# Fitting a nanobody to a LytTR family regulator

A lysine in one of the target's loops was the most distinctive residue of this site, with several binder side chains gathered around it. Beside it lay strands bearing aliphatic and aromatic residues. The target was a LytTR family transcriptional regulator from Chitinophagaceae, possibly a single domain of it, and the binder was a nanobody (VHH). All structures were computer models, and all effects on binding were predicted from those models rather than measured.

Target sequence: MLKPFFVYQNKILIRINPEELVCLVAEKNYTKLFLTHKRYYLVRSTLTGILKKLPPEMFIKVHRAYAVSIFFMDKVDRDQLEIGGQSVPISRRYYTSVIEQLNIIE

Starting nanobody: QVQLVEYGGGSVQAGGYLRLSCVASGSISGFFWMGWYRQAPGKERELVASIERGTIIDYADSVKGRFTISRDNAKNTVYLQMNSLKPEDTAVYYCAANGVFQPEEDYWGQGTQVTVSS

Here is the predicted structure of the unmutated complex.
């Protein structure tokens, strides 16, 4: 069982189960956390800072601005991955690191 | 431009069945979320069933055990099998979809009427 984490929303702490976190997107002043059931939260922290608080084996940075939960990665190609039928880019700089973090059975 | 088109609405007697389909078309890379809403006259629109990624399925309590949602990602199509229909299921049924990065920007079909008579 994964330990939940908390984020501030309007000065109130909201509990988030990591199993519900689909992906994270860095923006200018926030990181957007996209969850199941069409929920999202805006967190005033960097993508890298948030990832340090999350299980490192569960959330993989695929782009300087994107991190994705491995439980939602359905297909992974060189320049993109799929989440539930939707494409998400993988930058060249991150591709080798992404592959190294996956549990690949040959 | 993305378009959603519903098919399969109509009139049926109580205890009957209908199968709705919704085909998404246009310049899209796919949708993470697809679902069905319904709205009866004078009532608020309610979520009936949704499917995320093909494995995360939710139903309204009023339709559990009677309705089944499914999707075909290759065809960008979502289905709603409606069994054991009741007069209370009478409504306009709307298909909706959105991408993971714009959860507040739903795409909507124009709706299809489902009428269940006693």
């Amino acid at each position: 069982m994964l330990k939940p984490f908390f984020v501030y929303q309007n000065k109130i702490l909201i509990r988030i189960n990591p199993e519900e976190l689909v992906c994270l997107v860095a923006e200018k002043n926030y990181t957007k956390l996209f969850l199941t059931h069409k929920r999202y939260y805006l967190v005033r922290s960097t993508l890298t800072g948030i990832l340090k608080k999350l299980p490192p084996e569960m959330f993989i940075k695929v782009h300087r601005a994107y991190a994705v939960s491995i439980f939602f990665m359905d297909k992974v190609d060189r320049d993109q991955l799929e989440i539930g039928g939707q494409s998400v880019p993988i930058s060249r700089r991150y591709y080798t690191s992404v592959i190294e973090q996956l549990n690949i059975i040959e | 431009q993305v378009q959603l088109v519903e098919y399969g609405g109509g009139s049926v007697q109580a205890g009957g069945y209908l199968r709705l389909s919704c085909v998404a078309s246009g310049s899209i890379s796919g949708f993470f979320w697809m679902g069905w809403y319904r709205q009866a006259p004078g009532k608020e629109r309610e979520l009936v069933a949704s499917i995320e990624r093909g494995t995360i399925i939710d139903y309204a309590d009023s339709v559990k055990g009677r309705f089944t949602i499914s999707r075909d990602n290759a065809k960008n199509t979502v289905y709603l099998q409606m069994n054991s229909l009741k007069p209370e299921d009478t409504a306009v049924y709307y298909c909706a979809a959105n991408g993971v990065f714009q959860p507040e920007e739903d795409y909507w079909g124009q709706g299809t009427q489902v009428t269940v008579s006693s």

Residues are numbered sequentially along each chain, without an antibody numbering scheme. The lysine, target K38, initially touched binder W33, Y37, P103 and D106. In the nanobody's third complementarity-determining region (CDR3), F101 rested against target C23, V25, F34, Y66 and V88. Each design was made from, and compared with, the best so far, called the template. Swaps always refer to the binder.

## 1. S29A/G30A/R53Y/F101Y

With S29A/G30A/R53Y/F101Y, the nanobody was expected to be a weaker binder. No reliable pose emerged, so only the old contacts offered clues. In CDR1, S29 and G30 had merely brushed target G85 and Q86. In CDR2, R53 had formed a salt bridge with target D74 and a hydrogen bond to the F71 backbone, while lying against F72 and G84. Tyrosine could not supply that charge, and at position 101 it brought a hydroxyl to a largely nonpolar patch. Either change could have been costly.

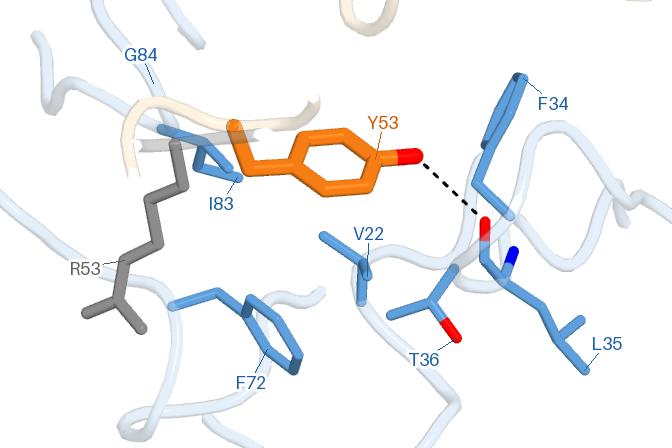
R53Y is shown with target residues including F72, I83 and G84, with the old side chain gray, the new one orange and the target blue. Dashes in these pictures mark polar contacts in a single prediction; the discussion ignores those that don't recur across predictions.

## 2. E52K/V100I

The E52K/V100I design was expected to be a much weaker binder. It could not be placed confidently on the target. E52 in CDR2 had touched target T36 and hydrogen-bonded to the H37 backbone, while V100 in CDR3 had bonded to target Q86 through its own backbone. Isoleucine added little bulk, so reversing a charge near the target's lysine-bearing loop seemed the likelier cause, although the swaps were not separated.

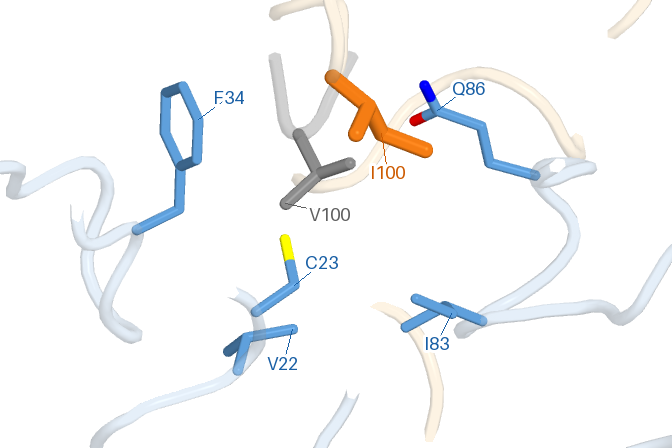
V100I is overlaid on the earlier pose, near target V22, I83 and Q86.

## 3. W33Y/F101D

W33Y/F101D was also expected to give a far weaker binder, and its pose was uncertain. W33 in CDR1 had lain against target K38, and tyrosine at least kept a ring there. F101D, however, offered a carboxylate to the hydrophobic surface around target V25, F34 and V88. Stripping water from a charge without providing a partner is costly, which may explain the result.

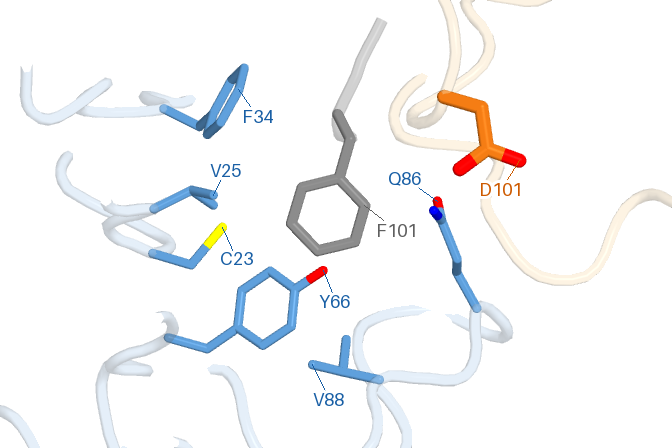
F101D is superimposed on the earlier pose, with target C23, V25, F34, Y66 and V88.

## 4. S29G/F32D/E52D/E104D

A much weaker binder was expected from S29G/F32D/E52D/E104D. The model settled on no dependable arrangement. Binder F32 in CDR1 had covered target V22, F72, I83 and G84, a surface poorly suited to aspartate. Shortening E52 and E104 preserved their charges but may have put their hydrogen-bond partners, the target H37 backbone and Y40, out of reach. S29 had contributed little contact.

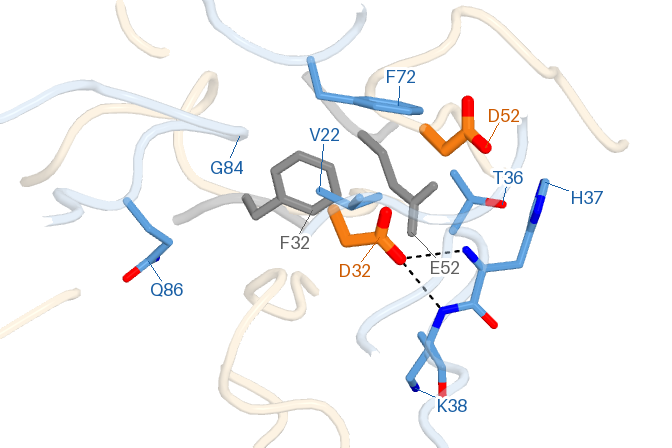
F32D and E52D are shown with target V22, T36, H37, K38 and F72.

## 5. S29W/G30H/V100R/E104V

The combination S29W/G30H/V100R/E104V was expected to be a far weaker binder. No trustworthy pose was found. Large rings replaced small residues beside target G85 and Q86, a long cation replaced the valine against Q86, and E104 in CDR3 lost the carboxylate that had bonded to target Y40. Crowding and lost polar contact were both plausible causes.

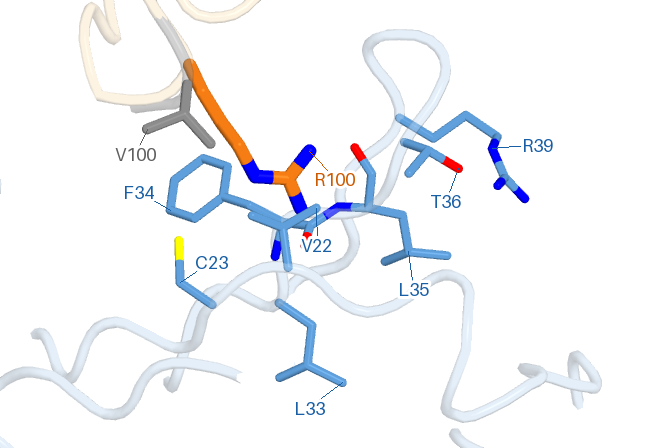
V100R is laid onto the earlier pose, near target V22, C23, F34 and R39.

## 6. F32Y/W33E/V100H/P103I

For F32Y/W33E/V100H/P103I, the expectation was a much weaker binder. Its position on the target was unresolved. P103 had fitted against target F34, K38 and Y40, and because proline restricts the backbone, it may also have shaped CDR3. Histidine made position 100 more polar, while positions 32 and 33 gained a hydroxyl and a charge, respectively. No single swap could be blamed.

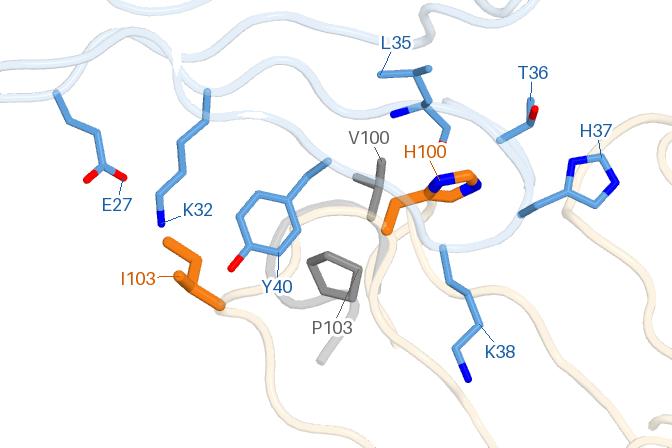
V100H and P103I are placed on the earlier pose, with target K32, H37, K38 and Y40.

## 7. W33K

W33K alone was expected to make the nanobody a far weaker binder. It too lacked a convincing pose. Tryptophan had packed against target K38, so the swap probably brought two positive charges together. Repulsion was a reasonable explanation, though this design could not distinguish it from the effect of removing the ring.

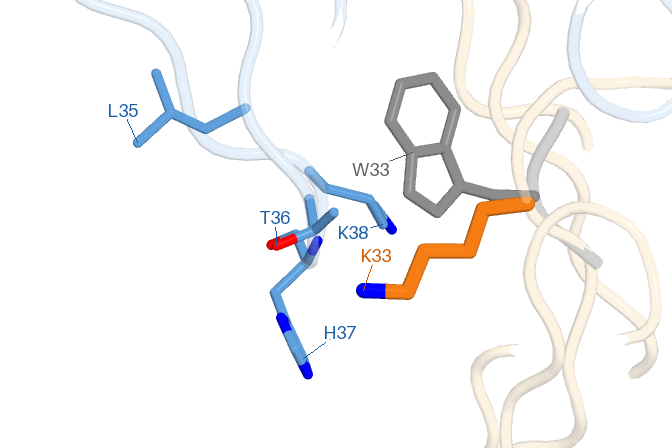
W33K is overlaid on the earlier pose, beside target T36, H37 and K38.

## 8. D106Y

The D106Y design was expected to be a stronger binder. At this CDR3 position, a salt bridge to target K38 gave way to a hydrogen bond with the same lysine. The contacts alone did not explain the gain, although tyrosine generally costs less to remove from water than aspartate. This design became the template.

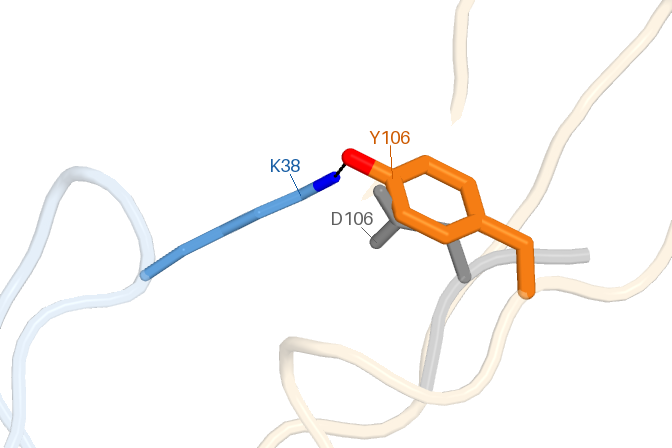
D106Y is shown with target K38.

## 9. F32L/I56L/N98K/F101A

With F32L/I56L/N98K/F101A, a much weaker binder was expected. No credible pose was obtained. In the template, N98 in CDR3 hydrogen-bonded to target K38, so lysine there risked repulsion. F32L and F101A removed the rings that covered target V22 and F72, and V25 and F34, respectively. I56L reshaped a CDR2 contact with target T36. Charge and lost packing may both have contributed.

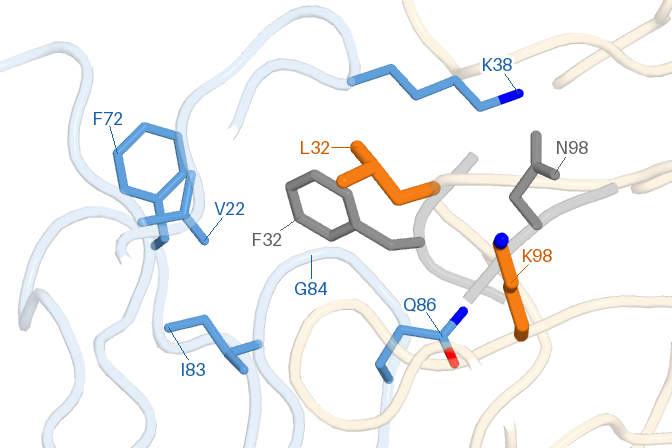
F32L and N98K are shown with target V22, K38, F72 and I83.

## 10. G30R

G30R was expected to leave the nanobody about as strong a binder as the template. Glycine had only grazed target G85 and Q86. The arginine formed a backbone-to-backbone hydrogen bond with G85, which does not require an arginine side chain. Binder I28, F101 and Q102 also gained contacts with target Q86. These additions brought no clear benefit, and the template was kept.

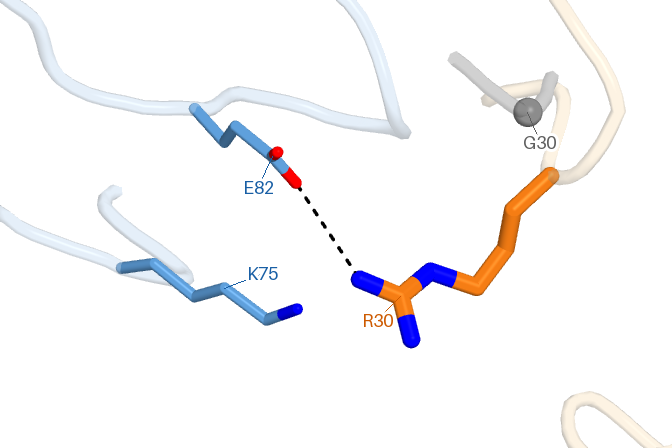
G30R is shown near target K75 and E82, with the old binder laid onto the new pose.

## 11. N98S/F101M/P103D/Y106W

N98S/F101M/P103D/Y106W was expected to produce a far weaker binder. S98 kept the hydrogen bond to target K38, whereas W106 only packed against that lysine. M101 retained target C23 and F34 and reached Q86, but lost V25 and V88. D103 gained a salt bridge with target K32 and still touched Y40, but left F34 and K38. The new polar contacts apparently could not compensate, perhaps because the fit of CDR3 to the nonpolar patch had deteriorated.

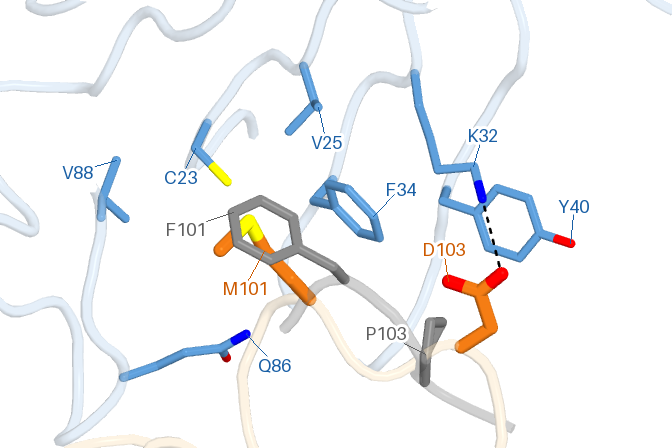
F101M and P103D are shown with target V25, K32, F34, Y40 and V88.

## 12. G30R/F32Y/N98A/V100L

From G30R/F32Y/N98A/V100L, a stronger binder was expected. R30 now formed a salt bridge with target E82, despite the like charge of K75 nearby. Binder Y32 kept target I83 and G84 but gave up V22, F72 and a backbone hydrogen bond to Q86. L100 left target C23 and reached V22 and I83, while preserving its own backbone bond to Q86. A98 lost the hydrogen bond to target K38, and binder D58 gained one to target H37.

Leucine may have taken over nonpolar surface vacated by residue 32, but no swap could claim the credit. G30R had been neutral alone, and F32Y had appeared in an unsuccessful combination. All four swaps entered the template.

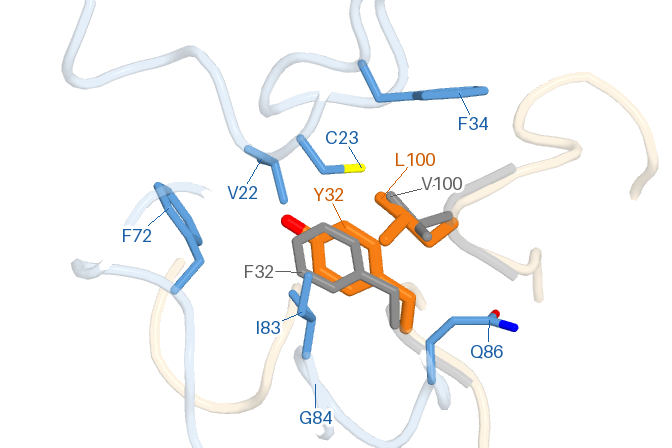
V100L and F32Y are shown with target V22, F72, I83, G84 and Q86.

## 13. F31K/A98L

The F31K/A98L design was expected to be a much weaker binder. Residue 31 in CDR1 barely reached target G84 before or after the swap, and L98 packed against target K38 more than alanine had. Elsewhere, R30 lost its salt bridge to target E82 and its proximity to K75, and Y106 stopped packing against K38. The swaps may therefore have disturbed neighboring residues, either through an altered CDR1 or through crowding at the lysine.

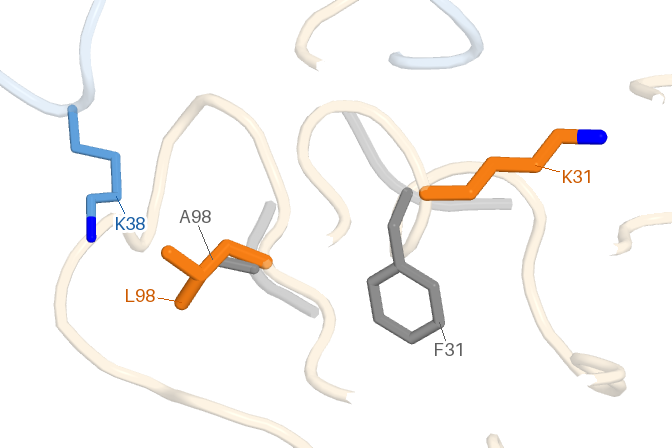
A98L and F31K are shown with target K38.

## 14. W33D/I57T

W33D/I57T was expected to yield a stronger binder. D33 packed against target K38, as tryptophan had, and T57 in CDR2 lightly touched target H37, where isoleucine had made no steady contact. Binder S50 gained a hydrogen bond to K38, and E52 moved from target T36 to pack against H37 and bond to the K38 backbone. Y106 lost its contacts with K38.

A smaller, acidic residue may have let the lysine settle among polar partners, although D33 formed no salt bridge and was not tested alone. This reading fitted the result for W33K, and the earlier W33E had been confounded by its companion swaps. Both W33D and I57T were carried forward.

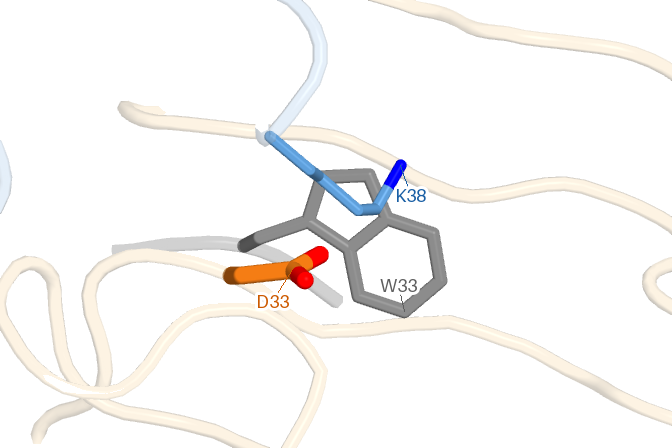
W33D is shown with target K38.

## 15. Y32F/F101L

A far weaker binder was expected with Y32F/F101L. The design had no well-defined pose. Y32F removed the hydroxyl from a ring lying against target I83 and G84, restoring a residue that earlier templates had accommodated. Suspicion therefore fell more on F101L. Leucine is hydrophobic, but it may have been too small or wrongly shaped to span target C23, V25, F34, Y66, Q86 and V88.

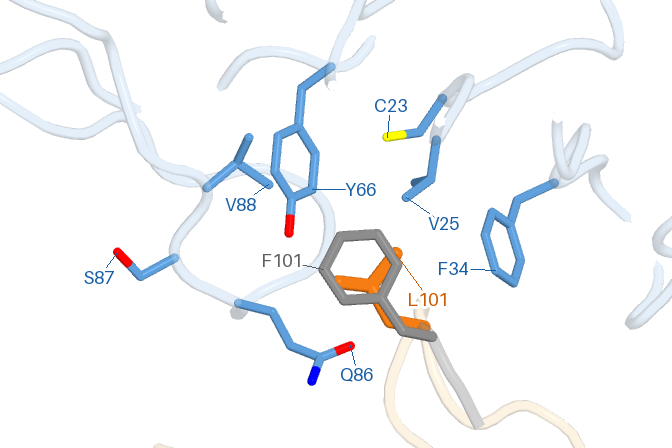
F101L is shown with target C23, V25, F34, Y66 and V88.

## 16. D58K

The single swap D58K was expected to give a much weaker binder. In the template, this CDR2 aspartate hydrogen-bonded to target H37 and formed a salt bridge with K38. Lysine lost both interactions and only skimmed H37. Binder D33 gained a salt bridge and framework Y37 a hydrogen bond to K38, but S50 and E104 lost contacts with it, and I56 left H37. The charge reversal appeared to disrupt the network around this target loop.

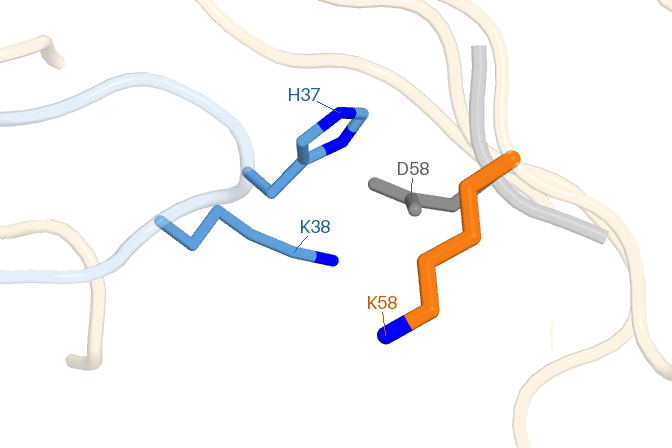
D58K is shown with target H37 and K38.

## What the target favored

Design 14 was the best overall, carrying G30R/F32Y/W33D/I57T/N98A/V100L/D106Y. It had a confidently modelled interface and was expected to be a far stronger binder than the starting nanobody.

Final nanobody: QVQLVEYGGGSVQAGGYLRLSCVASGSISRFYDMGWYRQAPGKERELVASIERGTITDYADSVKGRFTISRDNAKNTVYLQMNSLKPEDTAVYYCAAAGLFQPEEYYWGQGTQVTVSS

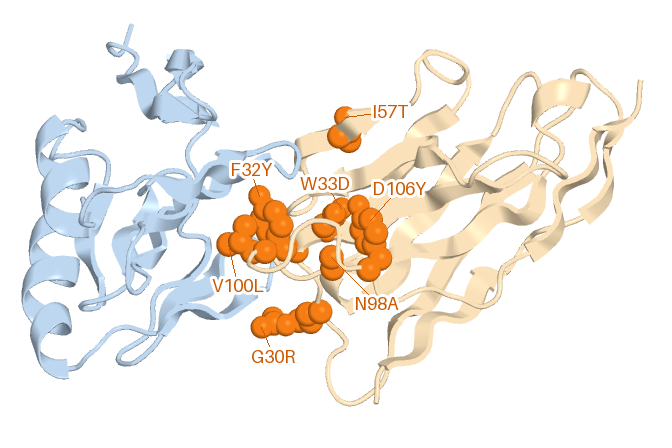
The final complex is shown with the target pale blue, the binder pale orange and the side chains that differ from the start as orange spheres.

The predictions favored acidic and polar partners for target H37 and K38, supplied by binder D33, S50, E52 and D58, with a small residue at 98. Tyrosine at 106 helped when introduced, although it no longer contacted the target in the final model.

On the nonpolar surface, the predictions favored F101 against target V25, F34 and V88, supported by P103. Every design replacing either was expected to be weaker, though neither was changed alone. L100 and an aromatic residue at 32 covered the neighboring patch around target V22, I83 and G84. Positive charge fitted where the target offered an acid, with binder R53 meeting D74 and R30 meeting E82.

The clearest thing to avoid was positive charge near target K38, as W33K and D58K each showed alone. Less directly, the predictions argued against placing charges on the nonpolar patches or giving up the phenyl ring at binder position 101.